# Single and paired substitutions in a minibinder against Cas6/Cse3/CasE

The target is the type I-E CRISPR-associated protein Cas6/Cse3/CasE.

Target sequence: MTMIASVLHLDRKAVKELRITDPYSLHRVVYSLYDDVRSDKEKQGSTASGILFADQGGDVLNRKVLLLADRPPANCLEGGYGEVQSKAVPDDFLDYERYRFQVVVNPTRRDSATRKLLPVKGRDAIKAWFCERAEKSWGFQVSPDHLQVDQVNIQRFKDKAKNPVTIAQASLQGELQVIDPEQFKTSFRLGIGRARAFGCGLLQIVPITDTLYS

Starting binder sequence: MSDKEEILKLLKKVIDYVQAQQGNEFAIDQLIEEVLSILRKSKLSDEELEELFEELKKYIEKEGKENKEYAEKAIKRFKEAFDEVMEERKKQ

All structures and binding effects below were computed, not measured, and any of them could be wrong.

## Trial 1: A27->D

The parent sequence, meaning the best design so far, was at this point the starting binder. Its A27 sits on helix 2 and made only slight contact with the target's V206. The substitution put an acidic side chain there.

The A27->D variant was built from the parent sequence. Toward the target, it was predicted to be a far weaker binder, so the parent was kept.

The model could not settle on a reliable placement for the variant, so there are no new contacts to read. A likely reason is that a charged group is poorly suited to a spot beside the nonpolar V206.

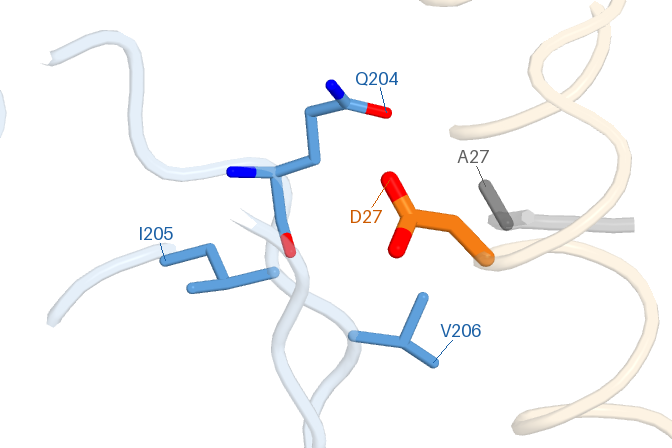
A27->D, with the variant laid onto the earlier design's pose: old side chain gray, new one orange, and target residues Q204, I205 and V206 blue. Here and below, any dashes link polar atoms that lie close in one sampled model; the text goes by what most predictions agree on, which may be fewer bonds.

## Trial 2: L10->F

L10, on helix 1 of the binder, packed against the target's T209. Phenylalanine is also nonpolar, but larger and aromatic.

The L10->F variant was expected to bind the target about as well as the parent sequence, which stayed in place.

In the model, F10 reached more of the target: Y96, P207, T209 and L212. The binder's Y17, however, lost its packing on P90 and Y96 and its hydrogen bond to D92. The gains and losses may simply have offset each other.

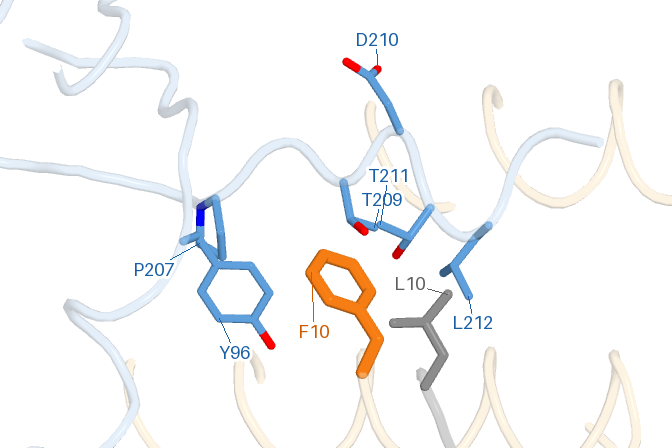
L10->F, with target residues Y96, P207, T209, D210, T211 and L212.

## Trial 3: F26->L

F26, on helix 2, lay against four target residues: R100, F101, Q102 and Q204. Leucine kept the position nonpolar but removed the aromatic ring.

With F26->L, this binder was predicted to bind the target much more loosely. The parent sequence was unchanged.

Again no dependable pose emerged, so the new contacts are unknown. The smaller, non-aromatic side chain probably could not cover the same stretch of target surface.

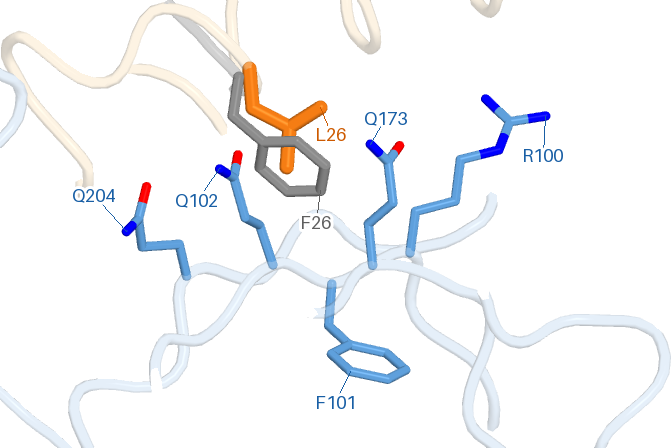
F26->L, with target residues R100, F101, Q102, Q173 and Q204.

## Trial 4: E6->D

E6, on helix 1, had no lasting contact with the target. Aspartate carries the same negative charge on a shorter side chain.

If edited by E6->D, the binder was predicted to bind about as strongly as before, and the parent sequence was retained.

D6 made no lasting contact either. Elsewhere, the binder's K41 formed a salt bridge with the target's D210, with no clear predicted benefit. A small change of length, at a site that does not touch the target, would be expected to matter little.

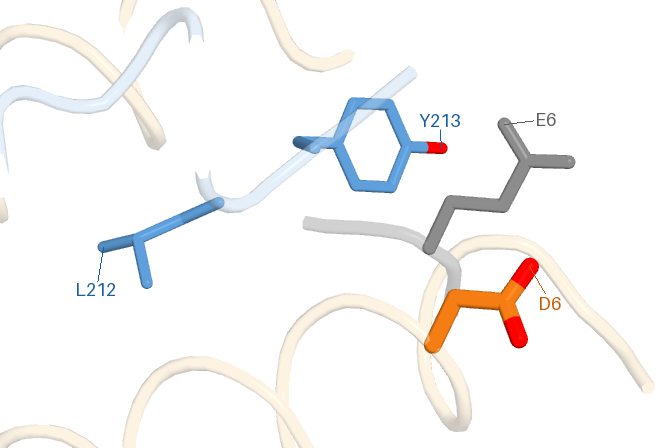
E6->D, with target residues L212 and Y213.

## Trial 5: E34->N

E34, on helix 2, only grazed the target's P207, I208 and T209. Asparagine is shorter and uncharged, yet still polar.

The E34->N variant was built from the parent sequence. Toward the target, it was predicted to be the stronger binder, and it became the new parent.

The N34 side chain formed a hydrogen bond to the backbone of P207 and packed on T209. Away from the site, I7 packed on Y213, Q22 on Q85, and K41 paired with D210. A neutral side chain able to hydrogen-bond probably suits this stretch better than a charged one.

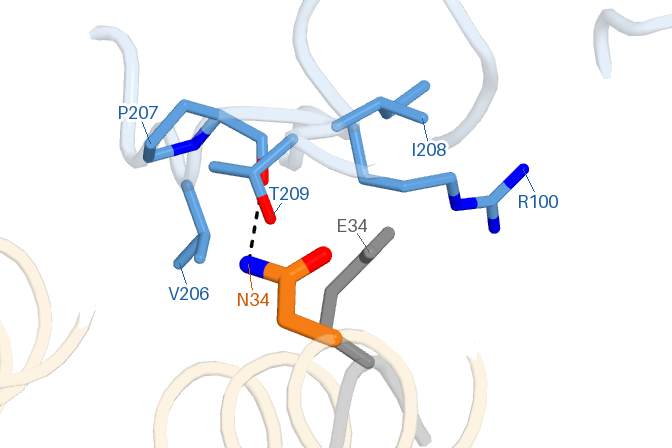
E34->N, with target residues R100, V206, P207, I208 and T209.

## Trial 6: K41->N/S42->P

K41, at the end of helix 2, now formed a salt bridge with the target's D210 and packed on Y213. Its neighbor S42, in the loop, touched Y213 only lightly. Both were replaced together.

The K41->N/S42->P variant was expected to bind the target less tightly than the parent sequence, and was not carried forward.

N41 still packed on Y213, but the salt bridge was gone, and P42 had no lasting contact. Loss of the charge pair with D210 may have contributed, though the two substitutions cannot be separated.

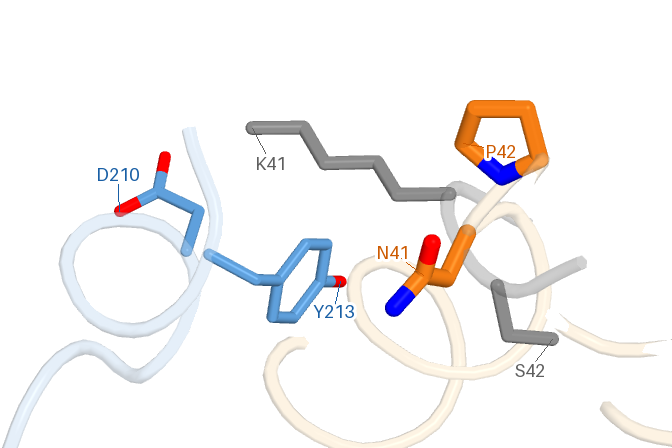
K41->N/S42->P, with target residues D210 and Y213.

## Trial 7: F26->W

This trial returned to F26, which still packed on the target's R100, F101, Q102 and Q204. Tryptophan is aromatic too, but larger.

With F26->W, this binder was predicted to bind the target far more tightly. The variant became the new parent.

W26 kept all four contacts and added I205. K41 lost its salt bridge with D210, so that pair was evidently not needed for the predicted gain. The likeliest reason is the broader aromatic surface.

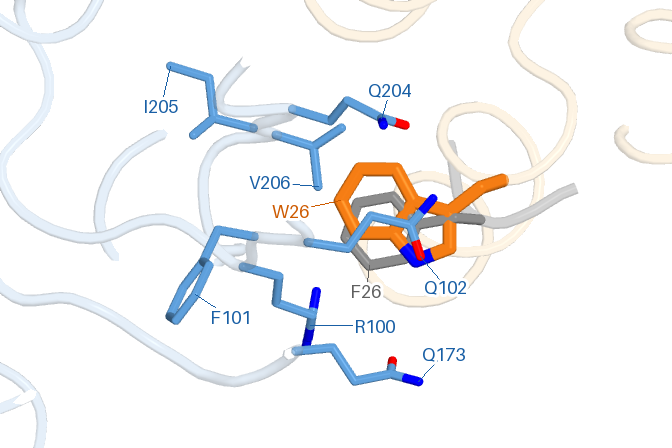
F26->W, with target residues R100, F101, Q102, Q173, Q204, I205 and V206.

## Trial 8: D3->E/D83->E

D3, on helix 1, and D83, on helix 4, both lacked lasting contact with the target. Each substitution kept the negative charge and lengthened the side chain.

If edited by D3->E/D83->E, the binder was predicted to bind more strongly, and the pair was carried forward.

Neither glutamate touched the target steadily. L10 gained packing on L212 and Y70 a hydrogen bond to H9, while A20 lost P90 and Q22 lost S6 and S86. These contacts do not explain the improvement.

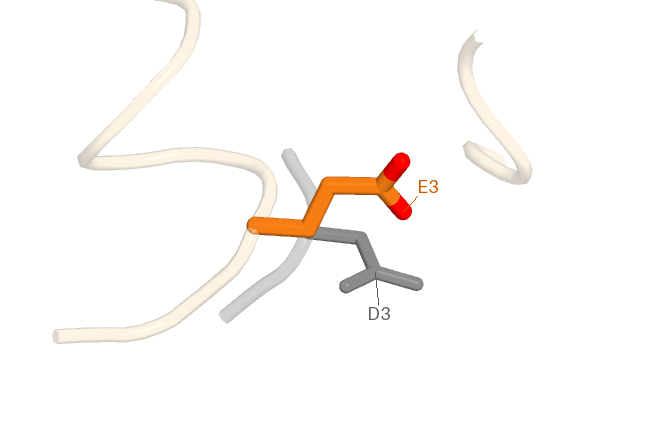
D3->E, where no target residue is close enough to be drawn.

## Trial 9: Q22->P/Q30->A

Q22, in the loop after helix 1, lightly touched the target's V7, L66 and Q85. Q30, on helix 2, packed on V206. The pair introduced a rigid proline and a small alanine.

The Q22->P/Q30->A variant was built from the parent sequence. Toward the target, it was predicted to be the weaker binder, and the parent stayed.

P22 packed on A5, S6 and K87, while A30 still packed on V206 and formed a hydrogen bond to R100 through its backbone. Y17 lost packing on D92, S37 lost T209, and the backbone of E63 lost its hydrogen bond to K87. Those losses may have outweighed the gains, but the pair does not show which substitution was responsible.

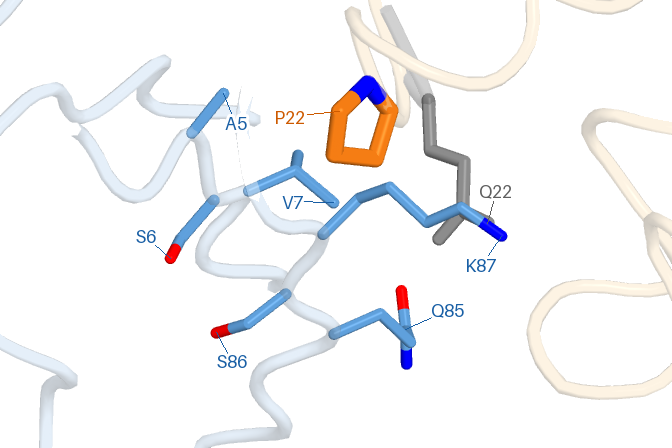
Q22->P, with target residues A5, S6, V7, Q85, S86 and K87.

## Trial 10: E33->K/E63->Y

E33, on helix 2, barely met the target's T209. E63, on helix 3, formed a hydrogen bond to K87 through its backbone. The first substitution reversed a charge, and the second replaced a charge with an aromatic ring.

The E33->K/E63->Y variant was expected to bind the target less tightly than the parent sequence, which was kept.

K33 landed against R100, and Y63 had no lasting contact. The whole pose shifted, and E25 lost its salt bridge with K64. Two positive charges near each other, K33 and R100, are a plausible part of the problem, but E63->Y was changed as well.

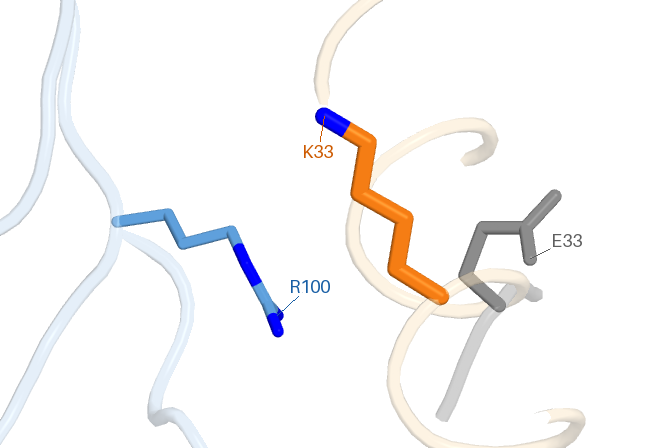
E33->K, with target residue R100.

## Trial 11: N24->S/Y70->L

N24, in the loop before helix 2, packed on the target's L66 and hydrogen-bonded to Q204. Y70, on helix 4, packed on V7 and Q85 and hydrogen-bonded to H9. Both new side chains are smaller.

With N24->S/Y70->L, this binder was predicted to bind the target much more loosely. The parent sequence did not change.

S24 kept the hydrogen bond to Q204 but not the packing on L66, and L70 lost every lasting contact. Leucine has no hydroxyl with which to replace the bond to H9, which may have hurt, although the blame cannot be divided between the two.

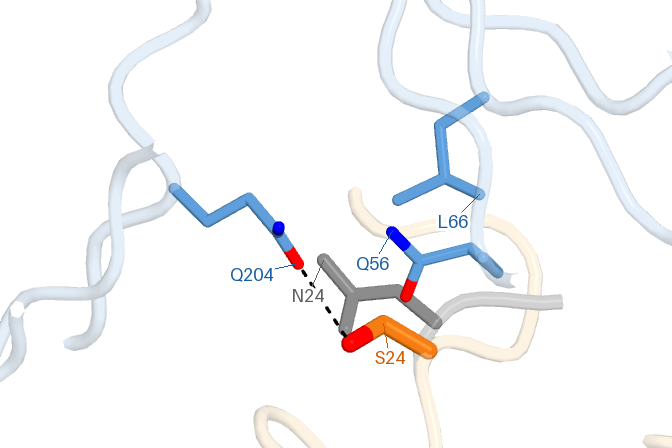
N24->S, with target residues Q56, L66 and Q204.

## Trial 12: L10->F/I38->L

L10 now packed on the target's L212 and Y213, and I38, on helix 2, packed on Y213. Both substitutions stayed nonpolar.

If edited by L10->F/I38->L, the binder was predicted to bind far less strongly, so the parent was retained.

F10 moved to Y96, P207 and T209, and L38 to L212. The pose shifted, and Y17 lost its contacts with P90 and D92. L10->F alone had been roughly neutral in an earlier parent, so the changed background or the I38 substitution may matter; the contacts do not settle it.

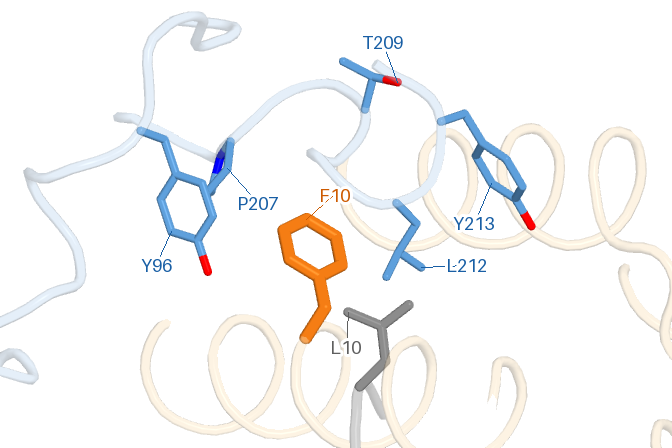
L10->F, with target residues Y96, P207, T209, L212 and Y213.

## Trial 13: Q30->A

Here Q30->A was made alone. In the parent sequence, Q30 packed on the target's V206.

The Q30->A variant was built from the parent sequence. Toward the target, it was predicted to be a far weaker binder, and was not carried forward.

A30 packed on both V206 and R100, so local packing was not what failed. Elsewhere, E25 lost its salt bridge with K64 and N24 its packing on L66. Alanine lacks glutamine's polar group, which may matter beside R100.

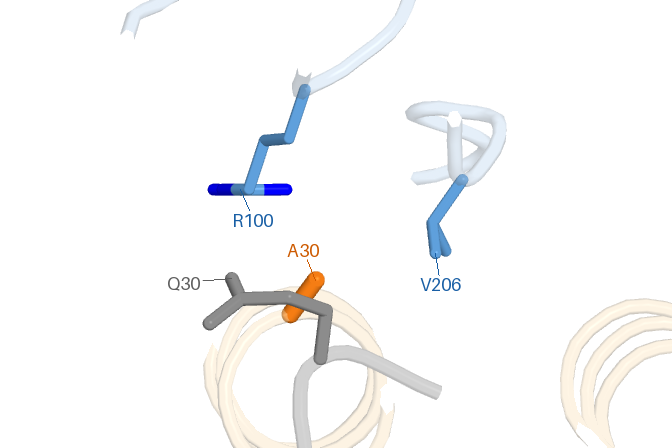
Q30->A, with target residues R100 and V206.

## Trial 14: Q22->P/L31->S

Q22 still made only light contact with the target's V7, L66 and Q85. L31, on helix 2, packed on V206. This pair combined the loop proline with a small polar residue on the helix.

The Q22->P/L31->S variant was expected to bind the target more tightly than the parent sequence, and it became the new parent.

P22 packed on A5 and S6, while S31 scarcely met V206. The Y17 side chain exchanged its contacts with P90 and D92 for a hydrogen bond to the backbone of F93 and packing on Y99, and A20 packed on P90. The proline's added nonpolar contact may have helped, but neither substitution was tested alone.

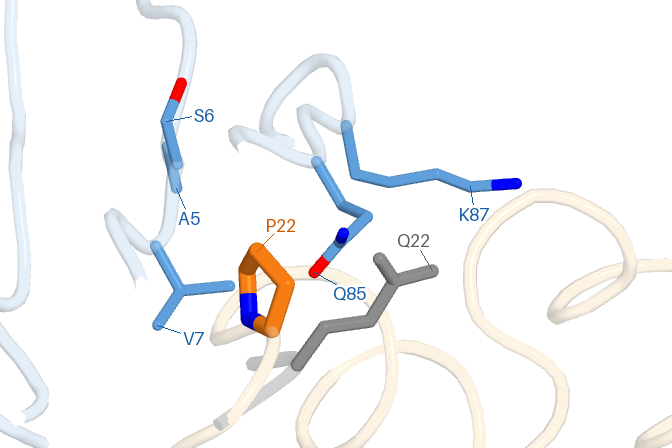
Q22->P, with target residues A5, S6, V7, Q85 and K87.

## Trial 15: N67->I

N67, in the loop before helix 4, hydrogen-bonded to the target's Q85 and packed against it. Isoleucine is nonpolar and cannot form that side-chain bond.

With N67->I, this binder was predicted to bind the target about as tightly as the parent sequence, which was kept.

I67 still packed on Q85. P22 and Y70 both gained packing on V7, and E66 formed a salt bridge with K87, while A20 lost P90 and the backbone of Q30 lost its hydrogen bond to R100. The new contacts may have made up for the lost ones.

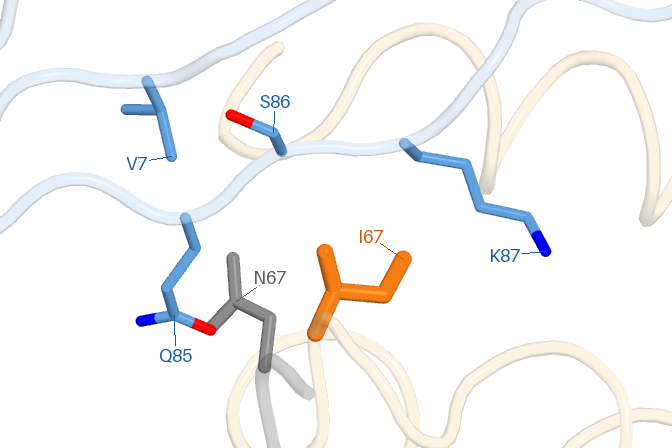
N67->I, with target residues V7, Q85, S86 and K87.

## Trial 16: N24->Y

N24 packed on the target's L66 and hydrogen-bonded to Q204. Tyrosine is much larger, but can also hydrogen-bond.

If edited by N24->Y, the binder was predicted to bind far less strongly, and the parent sequence stayed.

Y24 made more local contacts, not fewer: hydrogen bonds to Q56, Q102 and Q204, with packing on Q56 and Q204. It lost L66, however, and K13 lost its salt bridge with D92. The extra bulk may have disturbed the rest of the interface.

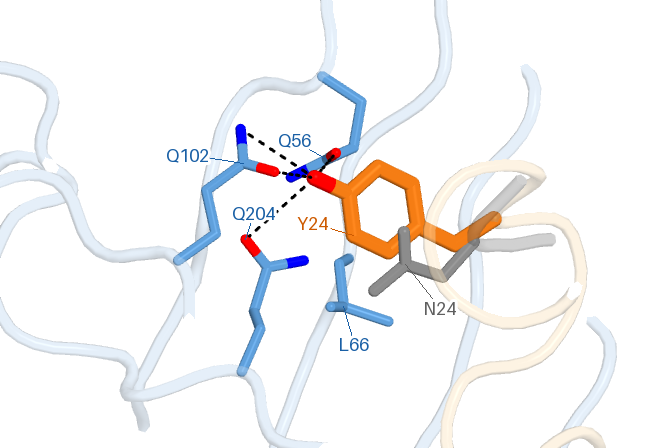
N24->Y, with target residues Q56, L66, Q102 and Q204.

## Trial 17: E33->Y/N67->I

In this parent, E33 formed a salt bridge with the target's R100, and N67 again bonded to and packed on Q85. Both polar side chains were replaced by bulkier ones.

The E33->Y/N67->I variant was built from the parent sequence. Toward the target, it was predicted to be neither clearly stronger nor clearly weaker, and the parent was kept.

Y33 only brushed R100, and I67 made light contact with Q85, S86 and K87. P22 and Y70 packed on V7, and E66 paired with K87. These gains may have balanced the lost salt bridge and hydrogen bond.

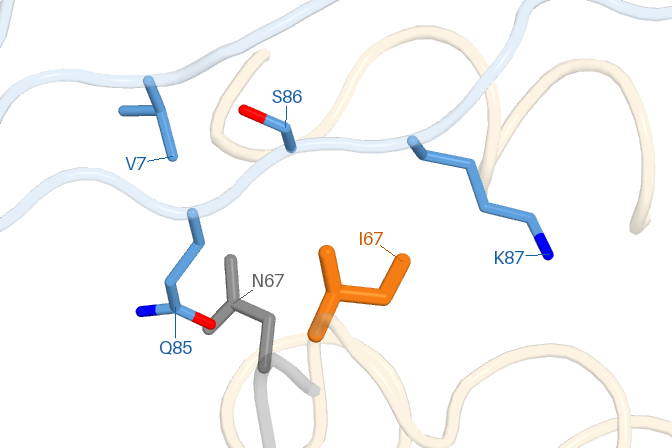
N67->I, with target residues V7, Q85, S86 and K87.

## The final design

The best design overall was the parent sequence set in trial 14. It carries E34->N, F26->W, D3->E/D83->E and Q22->P/L31->S, and was predicted to bind far more strongly than the starting binder.

Final binder sequence: MSEKEEILKLLKKVIDYVQAQPGNEWAIDQSIENVLSILRKSKLSDEELEELFEELKKYIEKEGKENKEYAEKAIKRFKEAFEEVMEERKKQ

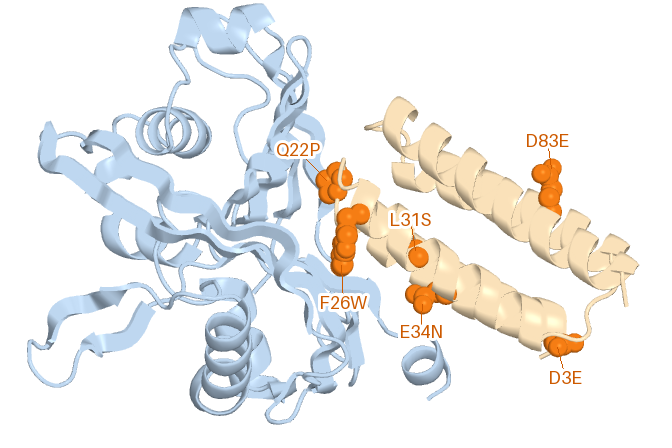
The whole final complex, with the target pale blue, the binder pale orange, and side chains that differ from the start as orange spheres.

## What this target wants from a binder

The predictions most clearly favor a large aromatic side chain at position 26, set against the target's R100, F101, Q102, Q204 and I205. Leucine was predicted to be far worse than phenylalanine there, and tryptophan far better. Next to it, position 27 should stay small and uncharged; aspartate was strongly disfavored.

Along the rest of helix 2, position 34 favors asparagine, which in the final model bonds with R100, P207 and T209. Position 30 favors glutamine over alanine, even though alanine kept its packing on V206. At position 33, a positive charge near R100 is best avoided, although lysine was tried only alongside another substitution. The salt bridge from E33 to R100 looks useful but replaceable.

In the loop between helices 1 and 2, asparagine at position 24 is favored for its fit against L66 and Q204. Tyrosine was predicted to be far worse despite its additional bonds, a reminder that more local contacts need not mean a better binder. Proline at position 22 seems acceptable against A5 and S6, but its own effect was never isolated.

On helix 1, the final model places Y17 against F93, Y96, Y99 and P207, and K13 in a salt bridge with D92. Neither was substituted, so their importance is inferred from contacts alone. Position 10 needs a nonpolar side chain to meet L212 and Y213; phenylalanine was neutral alone, but far worse when combined with I38->L.

Position 67 tolerates either asparagine or isoleucine beside Q85. Finally, the gain from D3->E/D83->E came without direct contacts, so it is best treated as an unexplained prediction, not a rule.